Antibody replacements against a MoaD/ThiS family protein

The target is a MoaD/ThiS family protein from a Planctomycetaceae bacterium.

Target sequence: MPELLNLSSAITLQSKGSNCFEVIMVSVFIPPVLRTLSGGVRHVEIDAATVRDVVESLETQFPGMKQRLCEGDMLRPGINVAIGSRICGRALHEPIPDESEVHFLPAVAGG

The binder is an antibody Fv, starting from: VH: QVQLQESGPGLVKPSETLSLTCTVSGYSGGGYQRWNWIRQPFGKGLEWMGYIDDDGSTGFNPSLKNRVTISRDTSKNQFSLKLSSVTAADTAVYYCARAERPFSDAYWGQGTTVTVSS VL: DIQMTQSPSSLSASVGDRVTITCRASQDIYEFLNWYQQKPGKAPKLLIYYSYLLDSGVPSRFSGSGSGTDYTFTISSLQPEDIATYFCQQHLFLTATFGGGTKLEIK

This is the structural model for those sequences.
């Protein structure tokens, strides 16, 4: 009955020895135009160090996300990533601090 | 906990430059932070004036007609507002604020009143 | 520039009433909309960010919803301490604009 949660907990405990440490995640917000791919899910918690990790995790959870977010080795033209209060452009190698919030938003011309 | 305090002259003459400083305490730098200036005439609404980010990037309210300059002094944990060519319409309470999350100002100063009068 | 039309400009309601305030943006703001409460003589206090998420410590009687250009703020059961002016704010990454505010009074 609760085997998925038990499996996840067991994997976490084994990777940390006999003591369980809380895994610190980033909150990733799914823009409205992509929520048909996520089945209406508005945000997820992801263990990620870079924007690439976020995109790969979203693709794993919601097939099709990578194609919608990326062109080649960058976010598509017209998509920026925001990490915390900072707008970081289109680079997938951008690092993400633990416990950050991550948004994908339109690139706005002019200022 | 992060605390913000506005300081500067409470009275400014028309046509001069209004200059305010926001002093930040309880903040060590790092991470991705945006620092805002917002003003409010008495009994009226809030007007966002502009921001400066930790990397020095700025953005300004286009309705202020390029009169706004925002800068920071990281060695003093301060950021500053200059508003040029002021008129009586610039009389307001001025707030500095810090975004805790993308695009949301969770920490505000107490506000400082600036009167523009001859 | 994104304009925010907030309505109503003022509102009276009784304790226990459900209160609804709306904001309309001149263009899609992708749920980057905040709600603030401001009591007389005080700085605004963030209540809701990203259209629907409560800031830490905000009572659950406050809620937000909406998408695209149309957003709603609700107090499910008005309390006496909720007397304040409420502001929406769009903060799409390059600019920010506040709505005109809604002054809320208790009958």
């Amino acid at each position: 009955m609760p085997e998925l949660l038990n499996l996840s907990s067991a994997i976490t405990l084994q990777s940390k020895g006999s003591n369980c440490f809380e895994v610190i995640m980033v909150s990733v917000f799914i823009p409205p135009v992509l929520r048909t791919l996520s089945g209406g899910v508005r945000h997820v918690e992801i263990d990620a160090a870079t924007v690439r990790d976020v995109v790969e995790s979203l693709e794993t959870q919601f097939p099709g996300m990578k194609q919608r977010l990326c062109e080649g080795d960058m976010l598509r033209p017209g998509i920026n990533v925001a990490i915390g209060s900072r707008i970081c452009g289109r680079a997938l190698h951008e690092p993400i601090p633990d416990e950050s919030e991550v948004h994908f938003l339109p690139a706005v011309a002019g200022g | 906990q992060v605390q913000l305090q506005e300081s500067g002259p409470g009275l400014v003459k028309p046509s001069e430059t209004l200059s305010l400083t926001c002093t930040v305490s309880g903040y060590s730098g790092g991470g991705y932070q945006r620092w805002n200036w917002i003003r409010q005439p008495f009994g009226k609404g809030l007007e966002w004036m502009g921001y400066i980010d930790d990397d020095g990037s700025t953005g300004f309210n286009p309705s202020l007609k390029n009169r706004v300059t925002i800068s920071r002094d990281t060695s003093k944990n301060q950021f500053s507002l200059k508003l040029s060519s002021v008129t009586a319409a610039d009389t307001a309470v001025y707030y500095c604020a810090r975004a805790e999350r993308p695009f949301s100002d969770a920490y505000w100063g107490q506000g400082t009143t600036v009167t523009v009068s001859s | 520039d994104i304009q925010m039309t907030q309505s109503p400009s003022s509102l009276s309601a009784s304790v226990g009433d459900r209160v609804t305030i709306t904001c309309r943006a001149s263009q899609d703001i992708y749920e980057f909309l905040n709600w603030y409460q401001q009591k007389p003589g005080k700085a605004p206090k963030l209540l809701i960010y990203y259209s629907y998420l409560l800031d830490s410590g905000v009572p659950s009687r406050f809620s937000g919803s909406g998408s695209g250009t149309d957003y709603t703020f609700t107090i499910s059961s008005l309390q006496p301490e909720d007397i304040a002016t409420y502001f929406c704010q769009q903060h799409l990454f390059l600019t920010a604009t506040f709505g005109g505010g809604t002054k809320l009074e208790i009958k």

The site combines exposed strand residues (Phe29, Ile87, Glu101, His103, Leu105), a basic patch (Arg35, Arg42) and the Gly84–Ser85 loop beside Arg86. Target residues have no prefix, while H: and L: mark the antibody's heavy and light chains, each numbered sequentially. Every structure and binding outcome here is computed, and none is measured. Each design is compared with its parent, the best design so far.

1. Problem: What happens with H:Arg101 to Tyr, L:Tyr30 to Ala and L:Tyr52 to Asn? Solution: Computed binding goes down sharply. In the parent, H:Arg101 forms a salt bridge with Glu101, L:Tyr30 rests on Pro106, and L:Tyr52 touches Arg42 and hydrogen-bonds to His43. The variant has no reliable placement, so the loss cannot be traced to one replacement.

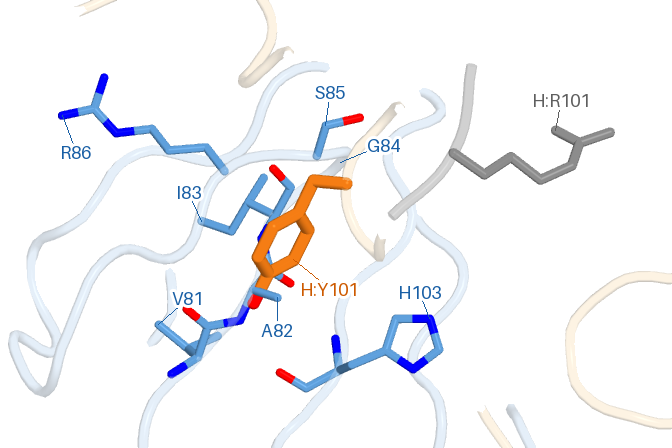
H:Arg101 to Tyr, overlaid on the parent's pose near Gly84, Ser85 and His103, with the old side chain gray, the new one orange and target residues blue. The close-ups each come from a single predicted structure, whose polar contacts are dashed; the text follows the consensus of the predictions, so the two can differ.

2. Problem: How does H:Pro102 to Leu, in CDR-H3, fare? Solution: It comes out ahead in the prediction and becomes the parent. Proline lies against Gly84 and His103. Leucine packs against Glu101 and His103 and makes a backbone hydrogen bond with Gly84, while H:Glu100 and H:Phe103 gain backbone bonds to Ser85. Proline lacks an amide hydrogen and restricts the chain, so replacing it probably lets the two loops pair.

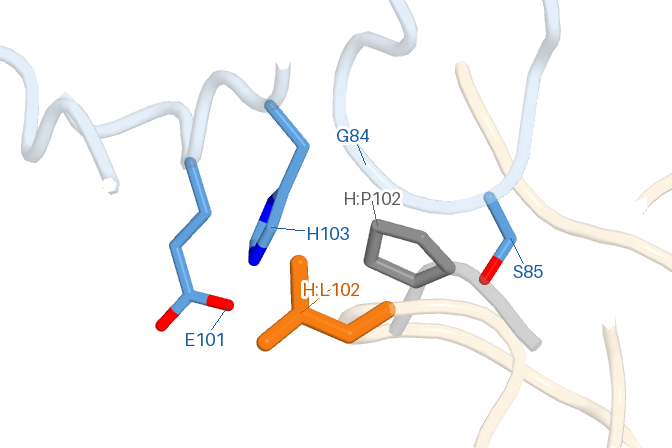
H:Pro102 to Leu beside Gly84, Ser85, Glu101 and His103.

3. Problem: What follows from H:Tyr32 to His, H:Arg34 to Leu, H:Leu102 to Ala and L:Tyr52 to Gly? Solution: The modelled interaction gets much weaker. H:His32 bonds to Ser85 and H:Leu34 rests against it, but tyrosine's packing on Ile83, Arg86 and Pro97 disappears. H:Ala102 loses leucine's packing, and L:Gly52 only grazes Arg42. The antibody shifts, plausibly because several supports shrink together.

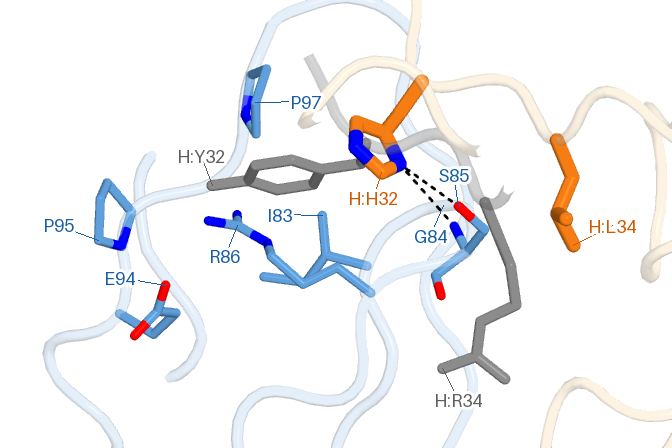
H:Tyr32 to His and H:Arg34 to Leu near Ile83, Ser85, Arg86 and Pro97.

4. Problem: What do H:Gly30 to Lys, H:Tyr32 to His and L:Tyr30 to Leu do? Solution: Computed binding is about level, and the parent stays. H:Lys30, like glycine, makes no lasting contact. H:His32 keeps only the packing on Arg86, and L:Leu30 covers Pro106 as tyrosine does. New light-chain hydrogen bonds to Arg42 and His43 may offset those lost at Ser85.

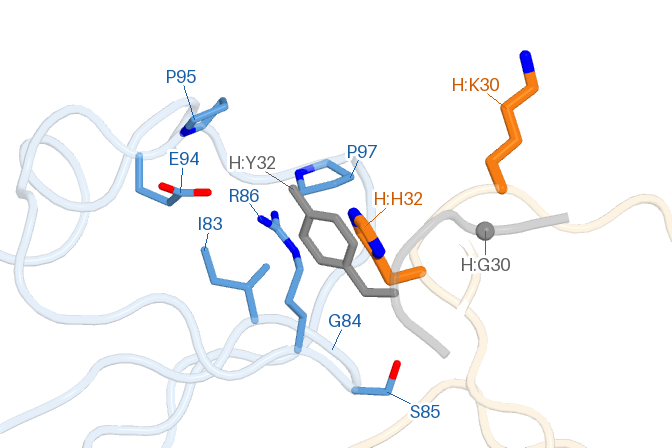
H:Tyr32 to His and H:Gly30 to Lys near Ser85, Arg86 and Pro97.

5. Problem: How do L:Tyr49 to Ser, L:Leu92 to Phe and L:Phe93 to Tyr compare? Solution: The design falls behind in the prediction. Framework residue L:Ser49 gives up a faint contact with Glu101, and L:Phe92 reaches Pro106. L:Tyr93 bonds to the Pro106 backbone but leaves Ile87 and Leu105, while H:Tyr32 also loses contacts. The new bond may not repay the lost hydrophobic packing.

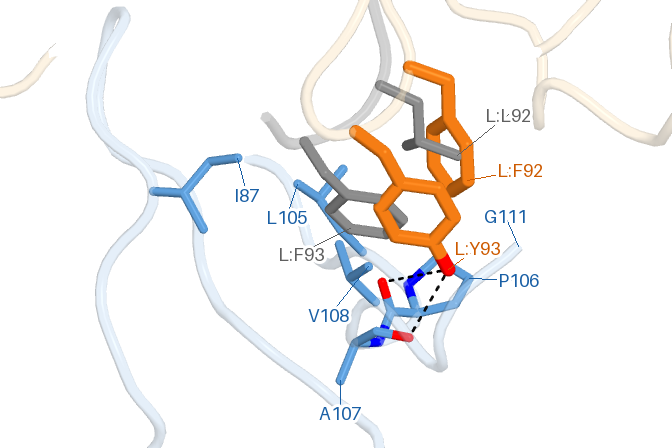
L:Phe93 to Tyr and L:Leu92 to Phe near Ile87, Leu105, Pro106 and Val108.

6. Problem: What about H:Tyr32 to Gln, H:Phe103 to Tyr and L:Tyr30 to Leu? Solution: By the model, this design is far less likely to bind. H:Gln32 retains Ser85 and Arg86 but not Ile83 or Pro97, and L:Leu30 stays on Pro106. H:Tyr103 keeps Ile87 but loses Ala82, Ser85 and Arg86, and the pose moves. Its added hydroxyl may fit poorly, though that replacement is not isolated.

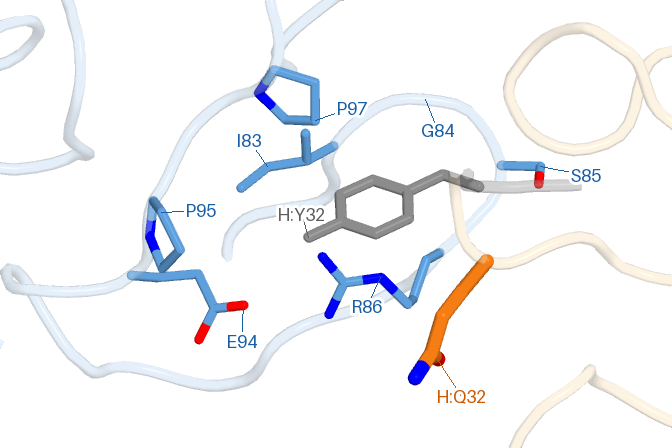
H:Tyr32 to Gln near Ile83, Ser85, Arg86 and Pro97.

7. Problem: What results from H:Glu100 to Tyr, H:Arg101 to Asn and L:Phe93 to Met? Solution: Computed binding drops steeply. The parent's residues supply, respectively, backbone bonds to Ser85, the Glu101 salt bridge and a ring against Ile87, Leu105, Pro106 and Val108. The variant's position is too uncertain to show which change matters.

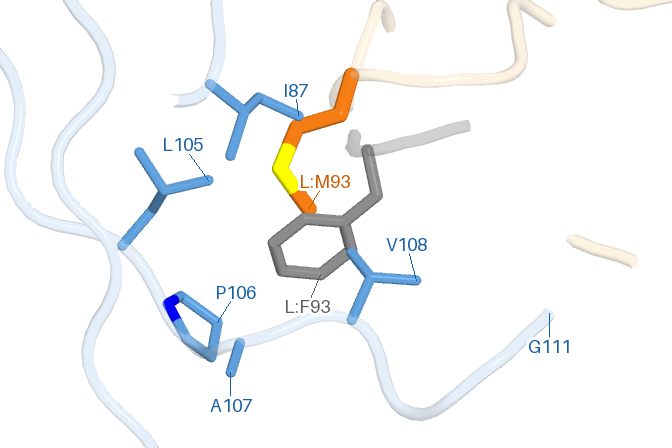
L:Phe93 to Met near Ile87, Leu105, Pro106 and Val108.

8. Problem: How do H:Ala99 to Ser, L:Glu31 to Asp and L:Phe93 to Ile fare? Solution: They come out far behind in the prediction. H:Ala99 only brushes Ser85, and L:Glu31 touches Pro32 and pairs with Arg35. Aspartate preserves that charge, whereas isoleucine replaces a flat ring with a branched side chain. That could disturb packing around Leu105, but no dependable pose confirms it.

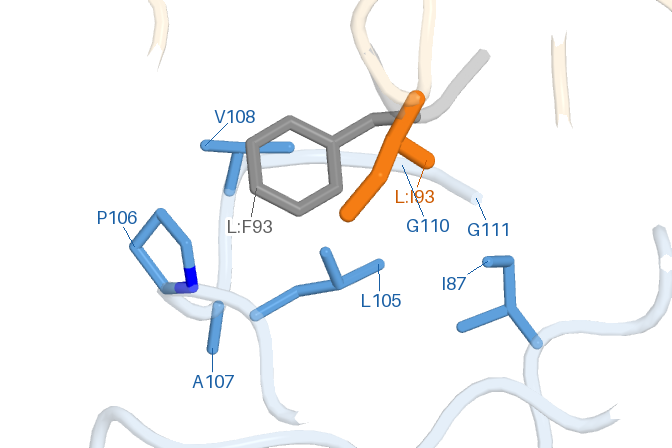
L:Phe93 to Ile near Ile87, Leu105, Pro106 and Val108.

9. Problem: What comes of H:Arg101 to Gln, L:Tyr30 to Asn and L:Phe93 to Tyr? Solution: The modelled interaction weakens greatly. Glutamine removes the charge facing Glu101, and both light-chain replacements put more polar groups by the nonpolar Pro106. The model finds no settled arrangement, leaving the cause open.

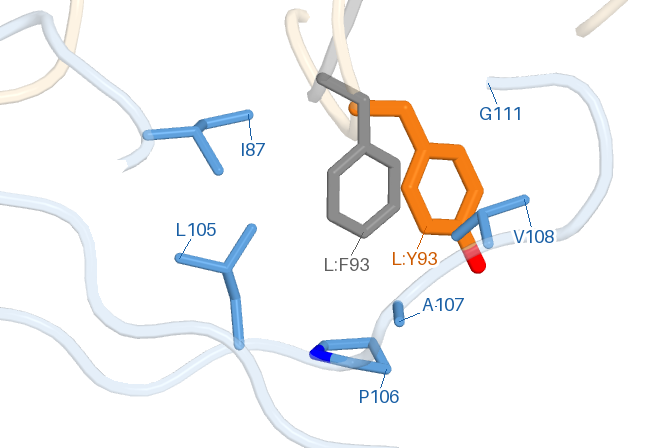
L:Phe93 to Tyr, overlaid on the parent's pose near Ile87, Leu105 and Pro106.

10. Problem: What happens with H:Gly31 to Val, H:Tyr32 to His and L:Tyr30 to Leu? Solution: Computed binding goes up, and all three are carried forward. H:His32 trades Ile83 and Pro97 for side-chain bonding and packing at Ser85. H:Arg34 bonds to the Ser85 backbone, H:Asp55 pairs with Arg86, and L:Leu30 keeps Pro106. Design 4 shares the histidine and leucine without a gain, so H:Val31, which has no steady target contact, may help by shaping CDR-H1.

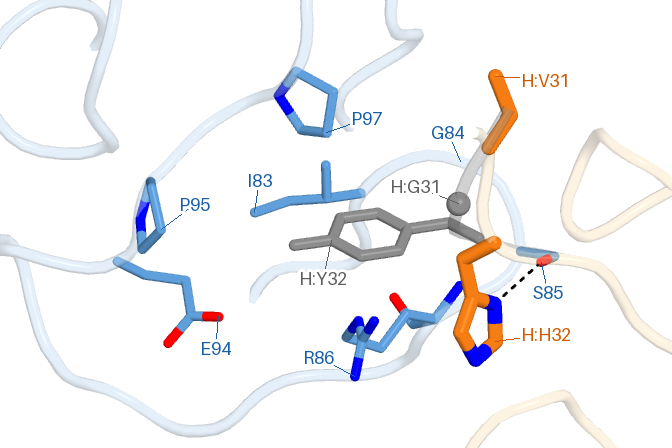
H:Tyr32 to His and H:Gly31 to Val near Ser85 and Arg86.

11. Problem: What do H:Gln33 to Tyr, H:Arg101 to Gly, H:Asp105 to Leu and L:Glu31 to Asp do? Solution: The modelled interaction gets much stronger, making this the new parent. H:Tyr33 turns a glancing contact with Ser85 into a backbone hydrogen bond. H:Gly101 gives up the Glu101 salt bridge and pairs with the Ser85 backbone, perhaps helped by glycine's flexibility. The shorter L:Asp31 keeps salt bridges to Arg35 and Arg42, L:Tyr50 gains a bond to the Ile30 backbone, and H:Leu105 stays off the target. No replacement earns sole credit, but the Glu101 salt bridge is evidently dispensable.

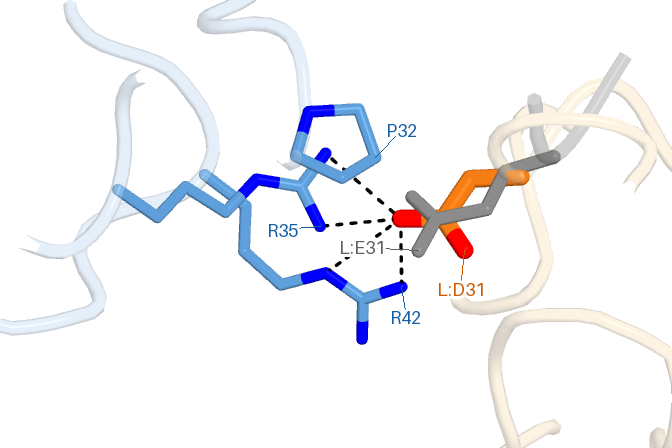
L:Glu31 to Asp beside Pro32, Arg35 and Arg42.

12. Problem: How do H:Gly101 to Gln, L:Tyr50 to Phe, L:Ser51 to Asp and L:Leu53 to Tyr compare? Solution: The design lands far behind in the prediction. H:Gln101 exchanges Ser85 backbone pairing for contact with Glu101. L:Phe50 still packs on Phe29 and His103 but loses the bonds to Ile30 and Arg35. L:Asp51 forms a salt bridge with Arg42 and L:Tyr53 bonds to His43, apparently without making up the losses.

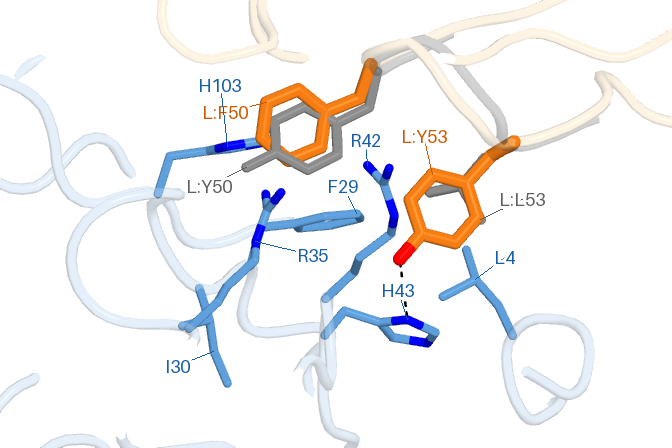
L:Tyr50 to Phe and L:Leu53 to Tyr near Phe29, Ile30, Arg35, His43 and His103.

13. Problem: What follows from L:Phe32 to His, L:Tyr50 to Trp, L:Ser51 to Glu and L:Leu94 to Arg? Solution: Binding becomes much less likely, by the model, with no trustworthy pose. In the parent, L:Phe32 covers His103 and Leu105, L:Ser51 bonds to Arg42, and L:Leu94 touches Ile87. Polar groups on the hydrophobic patch, or tryptophan's bulk in place of the hydrogen-bonding tyrosine, could be responsible.

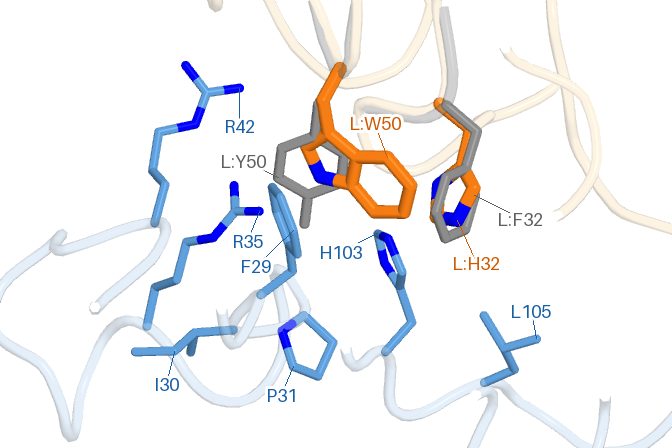
L:Tyr50 to Trp and L:Phe32 to His, overlaid on the parent's pose near Phe29, His103 and Leu105.

14. Problem: How does H:His32 to Arg fare alone? Solution: Computed binding goes down. Arginine keeps the backbone bond to Ser85 and the packing on Arg86, but loses histidine's side-chain bond and packing at Ser85. It also brings a positive charge close to Arg86, so repulsion probably contributes.

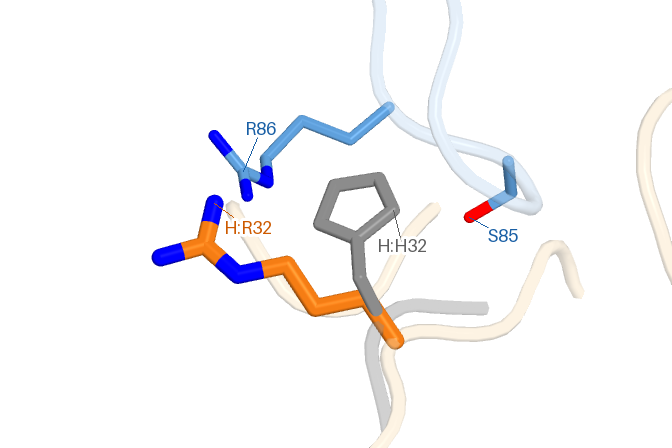
H:His32 to Arg beside Ser85 and Arg86.

15. Problem: What about H:Tyr33 to Lys, L:Phe32 to Tyr, L:Ser51 to Thr and L:Ala96 to Phe? Solution: The modelled interaction gets weaker. H:Lys33 loses the backbone bond to Ser85, and L:Thr51 the bond to Arg42. L:Tyr32 keeps its packing and adds a bond to His103, but L:Tyr50 stops packing there. L:Phe96 stays clear of the target. A looser hold on Ser85 is one possible cause.

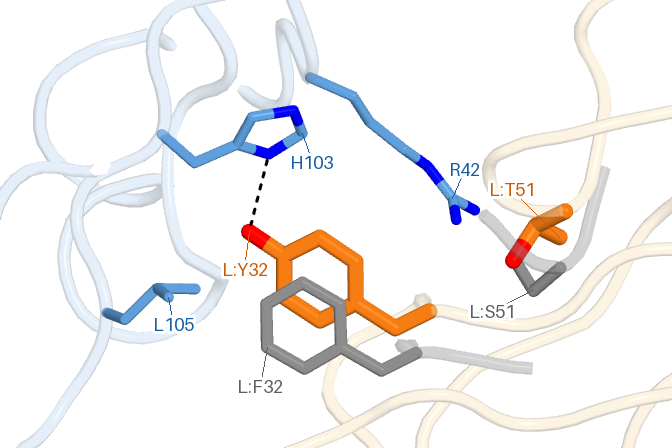
L:Phe32 to Tyr and L:Ser51 to Thr near Arg42, His103 and Leu105.

16. Problem: What results from H:Arg34 to Ile, L:Tyr50 to Phe and L:Leu53 to Val? Solution: Computed binding falls a long way. H:Ile34 touches Ser85 without arginine's hydrogen bond, and H:His32 loses its bonds there too. L:Phe50 again drops Ile30 and Arg35, while the shorter L:Val53 leaves His43 and scarcely reaches Phe29. Both chains seem to lose anchors.

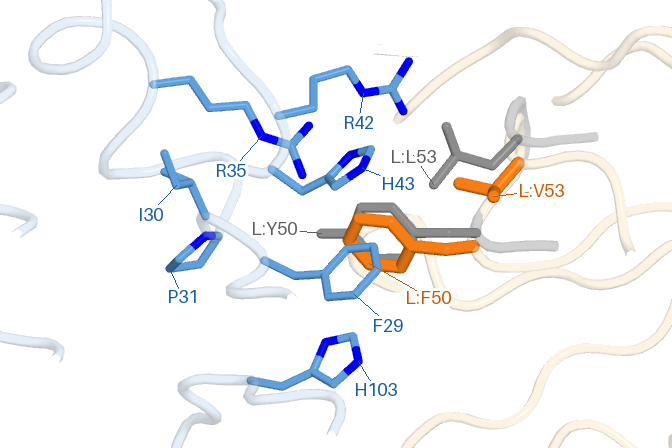
L:Tyr50 to Phe and L:Leu53 to Val near Phe29, Ile30, Arg35 and His43.

17. Problem: What does L:Ser51 to Thr do alone? Solution: Computed binding is essentially unchanged, and the parent stays. Threonine loses the hydrogen bond to Arg42, and L:Tyr50 loses its bond to Ile30. These contacts appear expendable here, which suggests that the other replacements account for the loss in design 15.

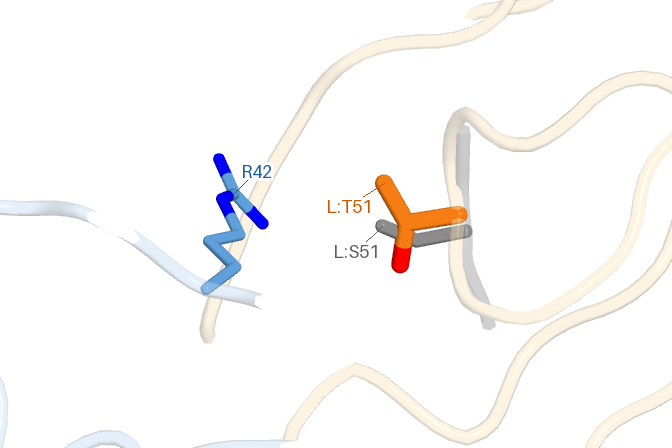
L:Ser51 to Thr beside Arg42.

Design 11 is the best overall, far ahead of the start in the prediction and with a confidently modelled interface. It carries H:Val31, H:His32, H:Tyr33, H:Gly101, H:Leu102, H:Leu105, L:Leu30 and L:Asp31.

Final sequence: VH: QVQLQESGPGLVKPSETLSLTCTVSGYSGGVHYRWNWIRQPFGKGLEWMGYIDDDGSTGFNPSLKNRVTISRDTSKNQFSLKLSSVTAADTAVYYCARAEGLFSLAYWGQGTTVTVSS VL: DIQMTQSPSSLSASVGDRVTITCRASQDILDFLNWYQQKPGKAPKLLIYYSYLLDSGVPSRFSGSGSGTDYTFTISSLQPEDIATYFCQQHLFLTATFGGGTKLEIK

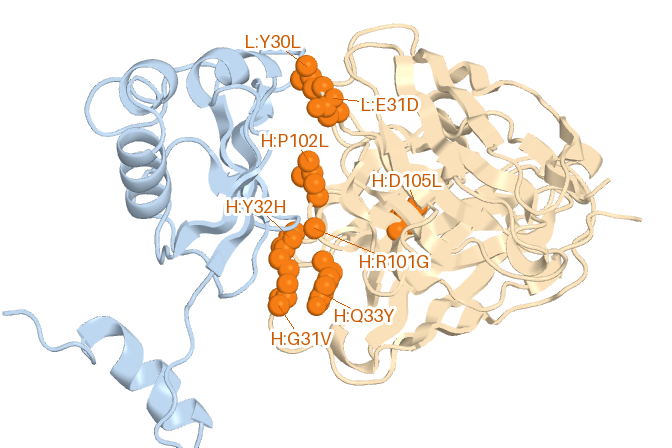
The whole final complex, with the target pale blue, the binder pale orange and side chains that differ from the start as orange spheres.

The predictions favor a heavy chain that surrounds Ser85 with hydrogen bonds, from the H:His32 and H:Arg34 side chains and the backbones of H:Tyr33 and H:Gly101. Leucine is preferred to proline at H:102, next to His103 and Leu105.

On the light chain, they favor an acid at L:31 facing Arg35 and Arg42, and tyrosine at L:50, whose ring packs on Phe29 and His103 while its hydroxyl can reach Arg35. L:Tyr52 meets Arg42 and His43, and the nonpolar L:Leu30, L:Phe32, L:Leu53 and L:Leu94 cover Pro106, Leu105, Phe29 and Ile87, respectively. L:51 accepts serine or threonine.

The clearest thing to avoid is arginine at H:32, beside Arg86. Replacing H:Arg34, L:Tyr50 or L:Phe93 also goes with weaker predicted binding, though only ever alongside other replacements. An added salt bridge is no guarantee of a computed gain if backbone pairing or packing is lost with it.